How can a protein grip a surface where greasy side chains lie among charged ones, and where every polar group it covers must give up its water? A nanobody faces this problem on a helix and neighboring strand of a peptidase M15B domain-containing protein from Clostridiaceae.

Target sequence: MLNEKTREAAVLFLRIAEDQGLEVMITETYRTQERQDYLYEQGRTRPGQVVTWTRNSQHTKRNAFDIAKNVRGEEYSDKEFFRKAAEIGEMIGLEAGYFWGDGKQDMPHFQMNRFGRIYYPEGYE

Starting nanobody: DVQLQASGGGSVQAGGSLRLSCVASQNIEDFIPMGWYRQVPGSQRERVALILEDYTKYAGSVEGRFTISRDNAKNSIYLQMNNLKPEDSAVYYCRANDAGGYWGQGTQVTVSS

Predicted complex (target, then binder):
């Protein structure tokens, strides 16, 4: 479950994405702190590839959601889908993990920016 | 993870109505889009209707005749199909736009001329 402001942004995001022909699936919204700590340990104290760089995920604060393309077998392979989704998210006030640099790109990830402001494009007010 | 079961199909004369129901096996957050799809043998599934809170979208071929609705208390969505035409004959499926992605069994709608 998302907090109220982030939920409002997610709904707006999904409306715009739908109108632009993007078939979006929501894959994750809330993550327990216990689960986040477990994931953080992969590639550090546990073997495996590093999958997160923080113990303080916005998912544990109900401020983030992840997406995929809603097409079986193509969920994560269409980079153009994710780029377009990221541009929509950034336009309305979401921070898109797609644009995170320094090897920290998290293509599916969106979170509410720290100011909590949502910008409604013309026609979506 | 989430299983969806569609029901309410049947045979009806052209111009008639049917109401399809879809129940989820567990609670689905109300901001997750849900939809109705249909498939004629030999064709790809097409989305017929989508609902996201108050926002709805319909395929052009059914707009004005079909209405999608959602009852979160019952973990269900519905498709009211009015003024049915033979070309609406298909197997109808429901799906939530979440990580479940799983197609359950559909329900057959057959419209006679």
């Amino acid at each position: 479950m998302l907090n109220e402001k982030t939920r409002e942004a997610a709904v707006l995001f999904l409306r715009i994405a739908e109108d632009q022909g993007l078939e979006v699936m929501i894959t994750e919204t809330y993550r327990t702190q216990e689960r986040q700590d477990y994931l953080y340990e992969q590639g550090r104290t546990r073997p495996g590839q590093v999958v997160t760089w923080t113990r303080n995920s916005q998912h544990t604060k109900r401020n983030a959601f992840d997406i995929a393309k809603n097409v079986r077998g193509e969920e994560y392979s269409d980079k153009e889908f994710f780029r377009k989704a990221a541009e929509i998210g950034e336009m309305i006030g979401l921070e898109a993990g797609y644009f995170w640099g320094d090897g920290k790109q998290d293509m599916p990830h969106f979170q509410m920016n720290r100011f909590g402001r949502i910008y409604y494009p013309e026609g979506y007010e | 993870d989430v299983q969806l079961q569609a029901s309410g199909g049947g045979s009806v004369q052209a111009g008639g109505s049917l109401r399809l129901s879809c129940v989820a096996s567990q609670n689905i957050e109300d901001f997750i889009p849900m939809g109705w799809y249909r498939q004629v043998p030999g064709s790809q599934r097409e989305r017929v209707a989508l609902i996201l809170e108050d926002y709805t979208k319909y395929a052009g071929s059914v707009e004005g005749r079909f209405t999608i609705s959602r009852d979160n208390a019952k973990n269900s969505i519905y498709l009211q199909m009015n003024n049915l035409k033979p070309e609406d004959s298909a197997v109808y499926y429901c799906r939530a736009n979440d990580a479940g992605g799983y197609w359950g069994q559909g329900t057959q709608v057959t419209v006679s001329s």

All structures and changes in binding here are computed, not measured. Numbering is sequential along each chain, not by an antibody scheme. Each mutant is compared with the running best, initially the starting nanobody.

Problem: In the binder's CDR1, F31 rests against target L2, R7, I26 and T29, while D98 in CDR3 grazes target M25 and I26. What does F31->Y + D98->G do?

Solution: It is predicted to be deleterious. No reliable pose emerges, so the added hydroxyl and the more flexible loop both remain suspects.

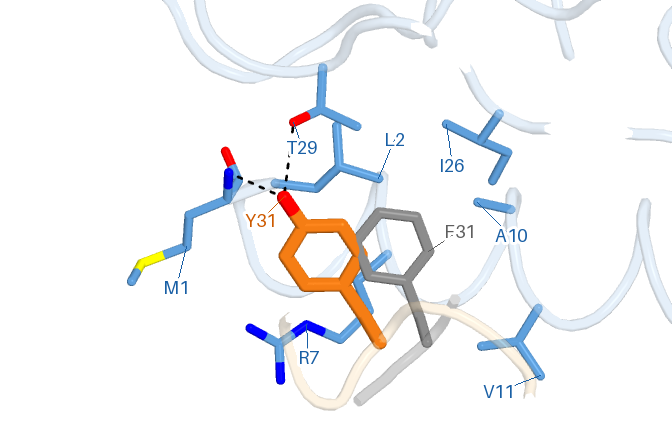
F31->Y near target L2, R7 and I26, with the old side chain gray, the new one orange and target residues blue. Throughout, dashed lines are the polar contacts of just the one model drawn; the description keeps to bonds found in a majority of the models.

Problem: Binder L50 in CDR2 touches target E18. Binder N97 pairs backbones with target I26 and hydrogen-bonds to target N70. How does L50->H + N97->H fare?

Solution: The predicted effect is negative. The mutant cannot be placed with confidence, leaving the cause open.

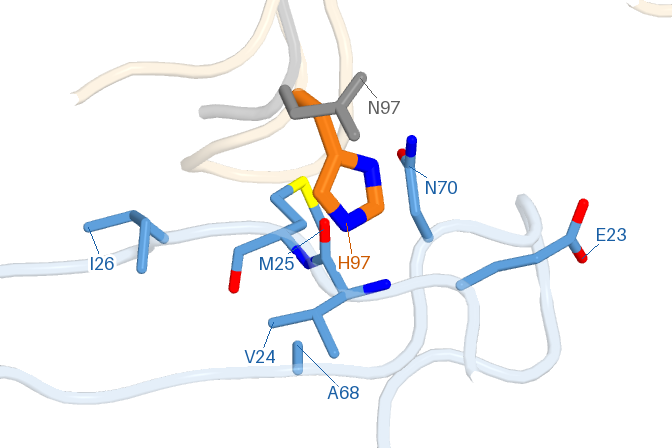
N97->H overlaid on the earlier pose, near target M25, I26 and N70.

Problem: Binder I32 leans on target I26, which binder D98 only brushes. What follows from I32->F + D98->L?

Solution: A predicted loss, with no dependable pose. Extra hydrophobic bulk is apparently not enough beside this strand.

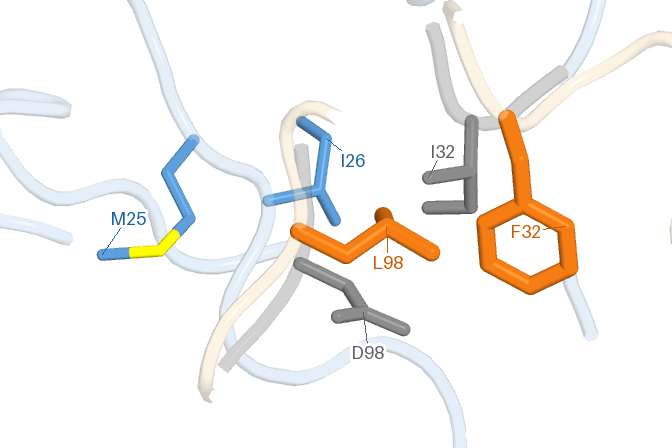
I32->F + D98->L beside target M25 and I26.

Problem: Binder E53 forms a salt bridge with target R7 and touches V11, while binder G100 has no stable partner. What about E53->D + G100->D?

Solution: This mutant is inferior by the score. Its placement is uncertain, though the shorter acid might reach R7 less easily.

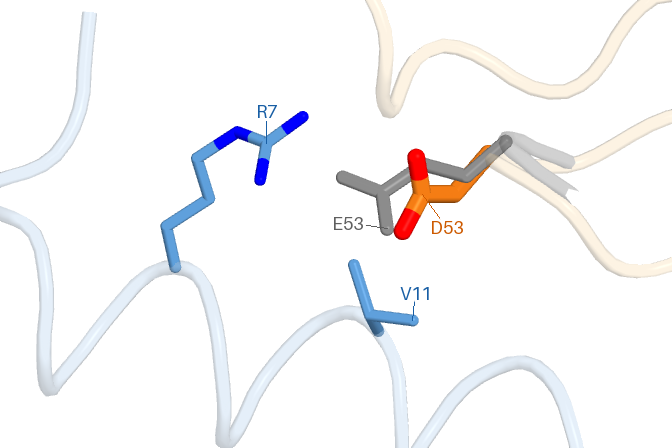
E53->D overlaid on the earlier pose, near target R7 and V11.

Problem: Binder D30 pairs its charge with target R7, and binder I32 meets target I26. How does D30->E + I32->P compare?

Solution: It is predicted to be deleterious, so the starting nanobody remains the running best. Proline could distort CDR1, but there is no trustworthy pose to check.

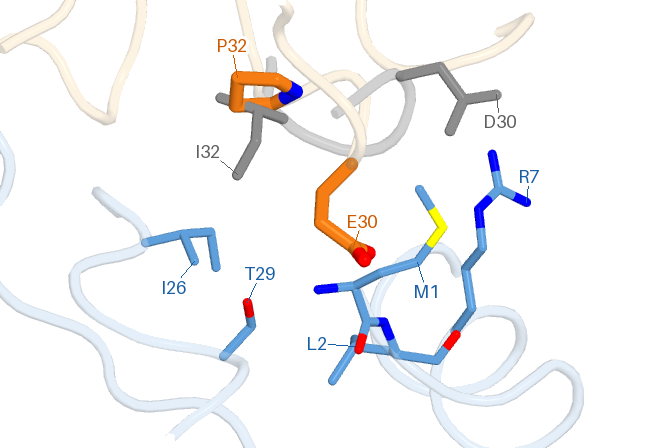
D30->E + I32->P overlaid on the earlier pose, near target R7 and I26.

Problem: Binder P33 touches target L14, and binder L52 covers V11 and L14 on the target helix. What does P33->M + L52->V bring?

Solution: A large predicted gain, making this the running best. M33 reaches target L14, M25 and I26, while V52 keeps both helix contacts. The pose shifts: binder D30 trades its R7 salt bridge for contact with target M1, binder E29 leaves M1, and the backbones of E29 and F31 hydrogen-bond to target R7. Methionine plausibly helps by spanning helix and strand, though neither replacement is tested alone.

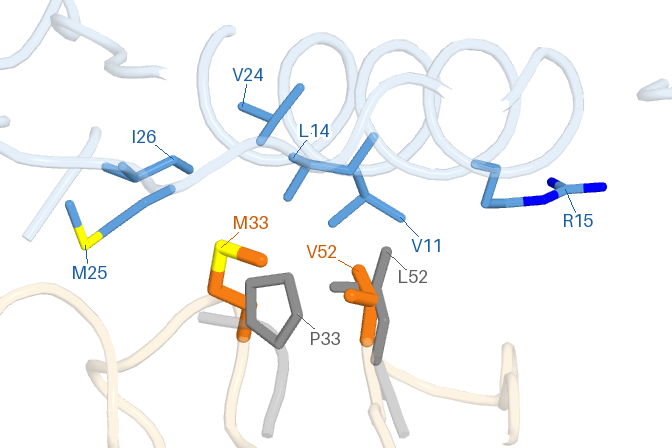
P33->M + L52->V among target V11, L14, M25 and I26.

Problem: Binder F31 now bonds through its backbone to target R7. Binder D98 lies against target M25 and T27 and pairs backbones with I26. What happens with F31->Y + D98->S?

Solution: The predicted effect is strongly negative, and the pose is unresolved. Both new residues could in principle keep the backbone bonds, so side-chain packing or loop shape may be responsible.

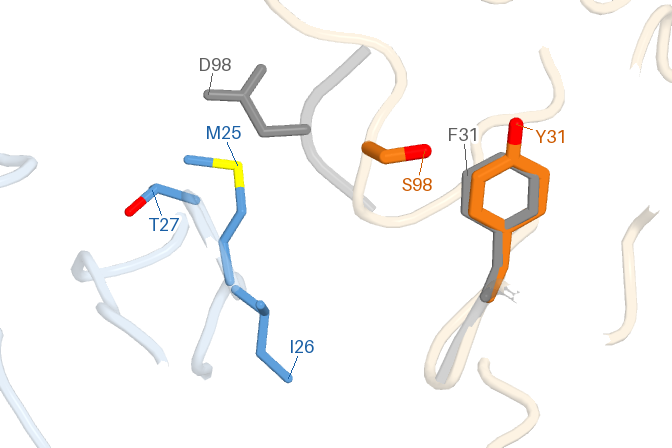
F31->Y + D98->S overlaid on the earlier pose, with target M25, I26 and T27.

Problem: With binder D30 against target M1 and binder F31 bonded to target R7, how does D30->S + F31->H perform?

Solution: It is inferior by the score. S30 keeps the M1 contact, but H31 only skims R7, and binder I32 loses target L2. This suggests that CDR1 sits less snugly.

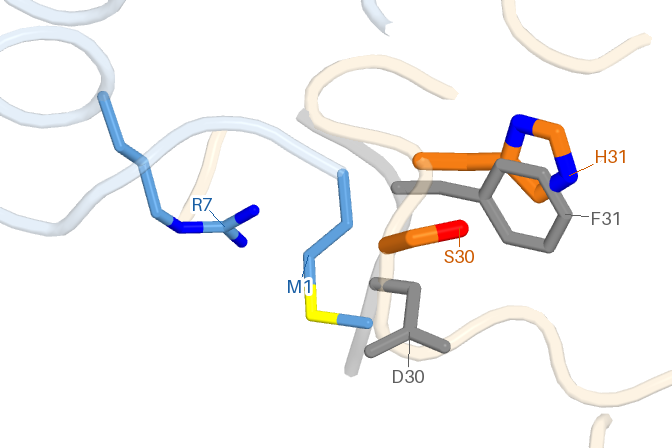
D30->S + F31->H beside target M1 and R7.

Problem: F31->W + D98->E enlarges the binder residues that bond to target R7 and I26, keeping one aromatic and the other acidic. What is the effect?

Solution: A large predicted loss. No credible pose is available to explain it, but preserving chemical class clearly offers no guarantee.

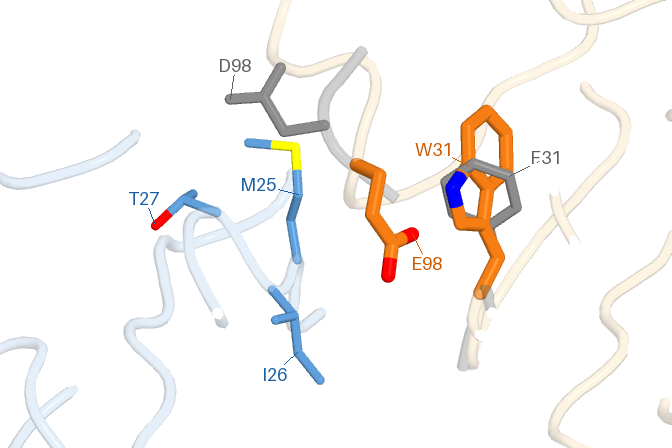
F31->W + D98->E with target M25, I26 and T27.

Problem: Binder I32 contacts target L2, R7 and I26, and binder M33 contacts target L14, M25 and I26. Where does I32->L + M33->Q lead?

Solution: It is predicted to be beneficial and becomes the running best. L32 keeps its predecessor's partners and adds target A10. Q33 still touches L14 and I26, and hydrogen-bonds to the target backbone at V24 and I26. A close approach of like charges, binder R70 and target R7, also disappears. Glutamine probably suits this spot because its stem can pack while its amide satisfies the strand's polar groups, but the credit cannot be divided between the replacements.

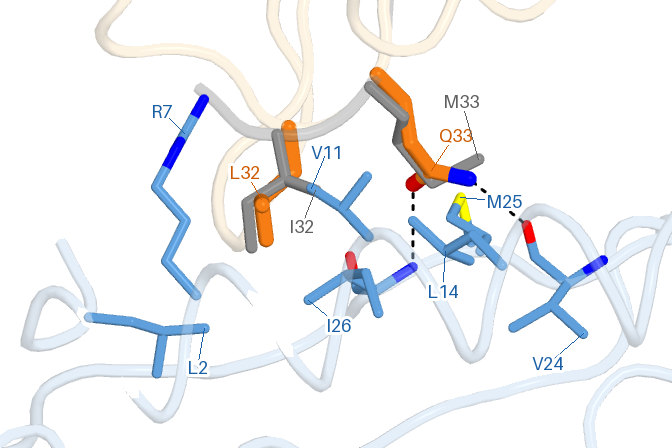
I32->L + M33->Q among target L2, R7, L14, V24 and I26.

Problem: Binder D30 now only brushes target M1 and R7, whereas binder L32 nestles among target L2, R7, A10 and I26. What comes of D30->R + L32->G?

Solution: The mutant is far inferior by the score and has no settled pose. Glycine removes the packing side chain, and arginine may repel target R7.

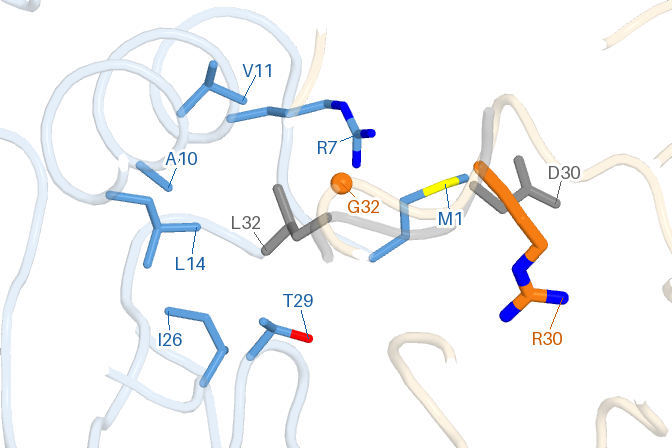
D30->R + L32->G overlaid on the earlier pose, near target M1, R7, A10 and I26.

Problem: Binder Q33 bonds to the backbone of target V24 and I26, while binder N97 now grazes target M25 and I26. How does Q33->E + N97->Q fare?

Solution: The predicted effect is negative. E33 still touches I26 but loses L14 and the backbone bonds. Binder Q97 gains packing against target I26, binder R95 bonds to that residue's backbone, and binder L32 reaches target L14. These additions apparently cannot offset a carboxylate that is costly to bury and, unlike an amide, cannot donate a hydrogen bond.

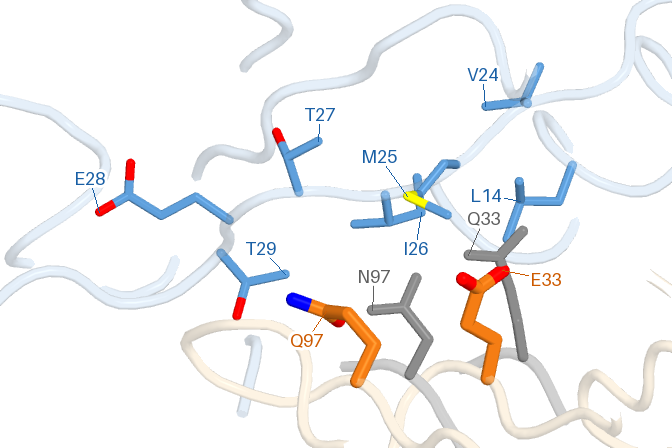
Q33->E + N97->Q near target L14, V24, M25 and I26.

Problem: Binder F31 holds target R7 through its backbone, and binder L32 sits against that same arginine and target L2, A10 and I26. What does F31->Y + L32->R do?

Solution: It is predicted to be strongly deleterious. The pose is uncertain, but a positive charge would plausibly be unwelcome in a greasy niche beside R7.

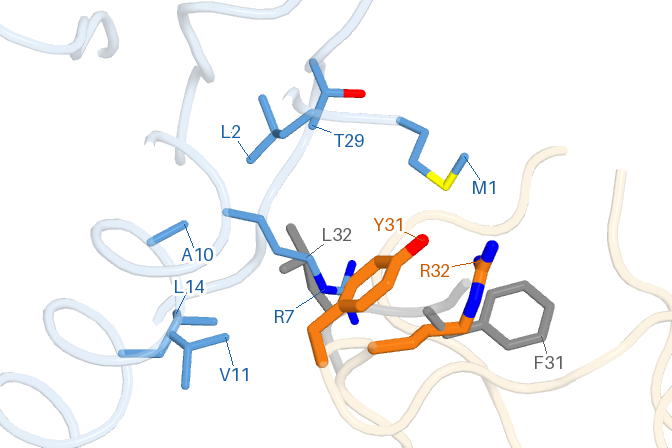
F31->Y + L32->R overlaid on the earlier pose, near target L2, R7 and A10.

Problem: The backbone of binder E29 also bonds to target R7, beside the niche holding binder L32. What results from E29->W + L32->Y?

Solution: The predicted loss is large. W29 keeps the bond and adds packing against R7. Y32 retains target L2 and R7 but loses A10 and I26, and binder F31 loses its R7 bond. The tyrosine ring may be too bulky to sit where leucine does.

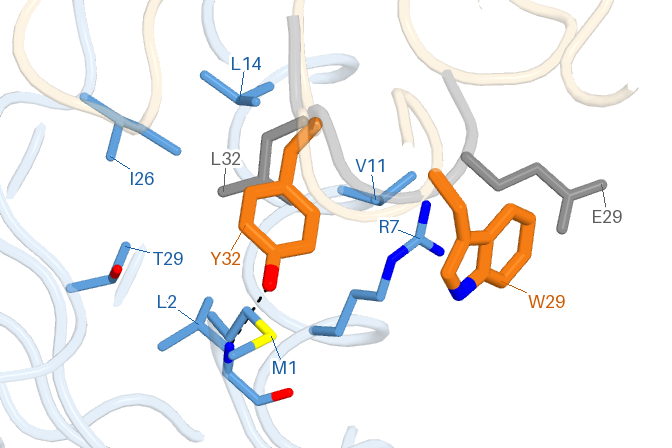
E29->W + L32->Y near target L2, R7 and I26.

Problem: Binder Q33 links target L14 with the strand, while binder K57 grips target E18 by a salt bridge, packing and a bond to its backbone. How does Q33->F + K57->N compare?

Solution: It is far inferior by the score, with no reliable placement. Phenylalanine lacks the amide and asparagine lacks the charge, so either could be at fault.

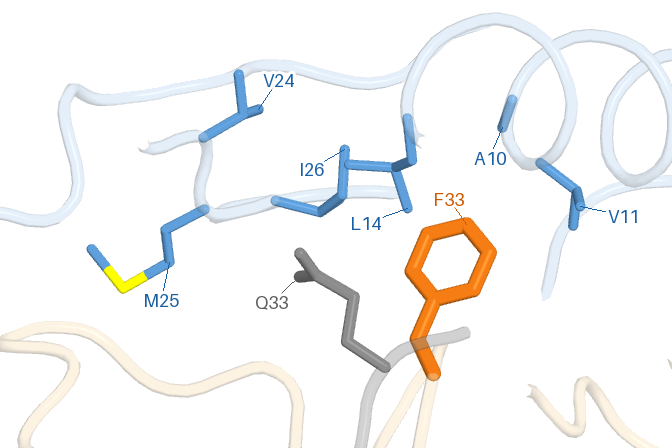
Q33->F near target L14, V24 and I26.

Problem: Binder L32 contacts target L2, R7, A10 and I26, while binder D98 now skims target I26 and T29. What about L32->N + D98->A?

Solution: The predicted effect is strongly negative, and no convincing pose is found. Asparagine is close to leucine in size but polar, which suggests that the niche needs hydrocarbon, although the alanine may contribute.

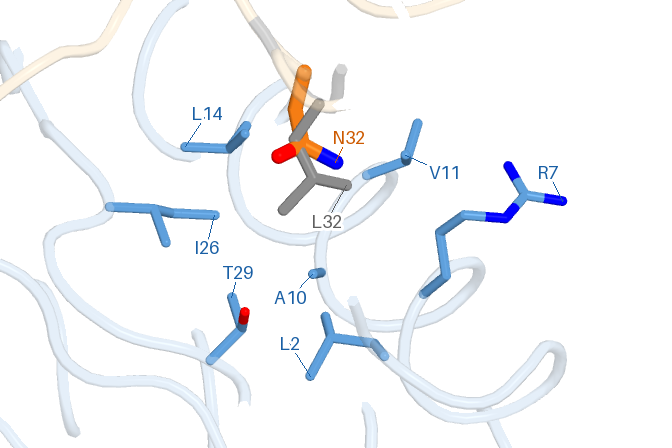
L32->N among target L2, R7, A10 and I26.

The overall best carries I32->L + P33->Q + L52->V, a large predicted gain over the start, and its interface is modelled with confidence.

Final sequence: DVQLQASGGGSVQAGGSLRLSCVASQNIEDFLQMGWYRQVPGSQRERVALIVEDYTKYAGSVEGRFTISRDNAKNSIYLQMNNLKPEDSAVYYCRANDAGGYWGQGTQVTVSS

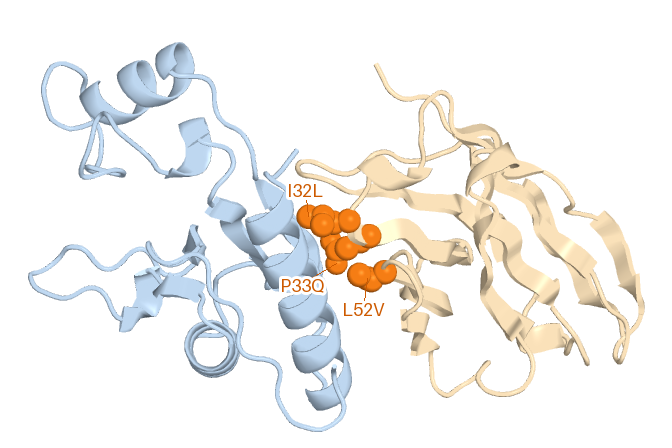
The final complex, target pale blue and binder pale orange, with side chains that differ from the start as orange spheres.

The predictions favor a binder whose CDR1 spans the target's helix and strand. Position 32 suits a medium aliphatic side chain, leucine, against target L2, R7, A10 and I26. Position 33 suits glutamine, which touches target L14 while bonding to the backbone of V24 and I26. The backbones of binder E29 and F31 hold target R7.

Around this center, binder V52 covers target V11 and L14, and binder Y55 lies along target R15, E18 and D19. The binder's positive R47 and K57 meet target E18, with R47 also reaching E23, and binder Y37 hydrogen-bonds to target N70.

The predictions disfavor glycine, proline, aromatic or polar residues at binder position 32, and an acid or aromatic ring at 33. Every mutant that replaces binder F31 or D98 is also a predicted loss. Because the replacements come in pairs, these preferences are inferences about each position, not isolated effects.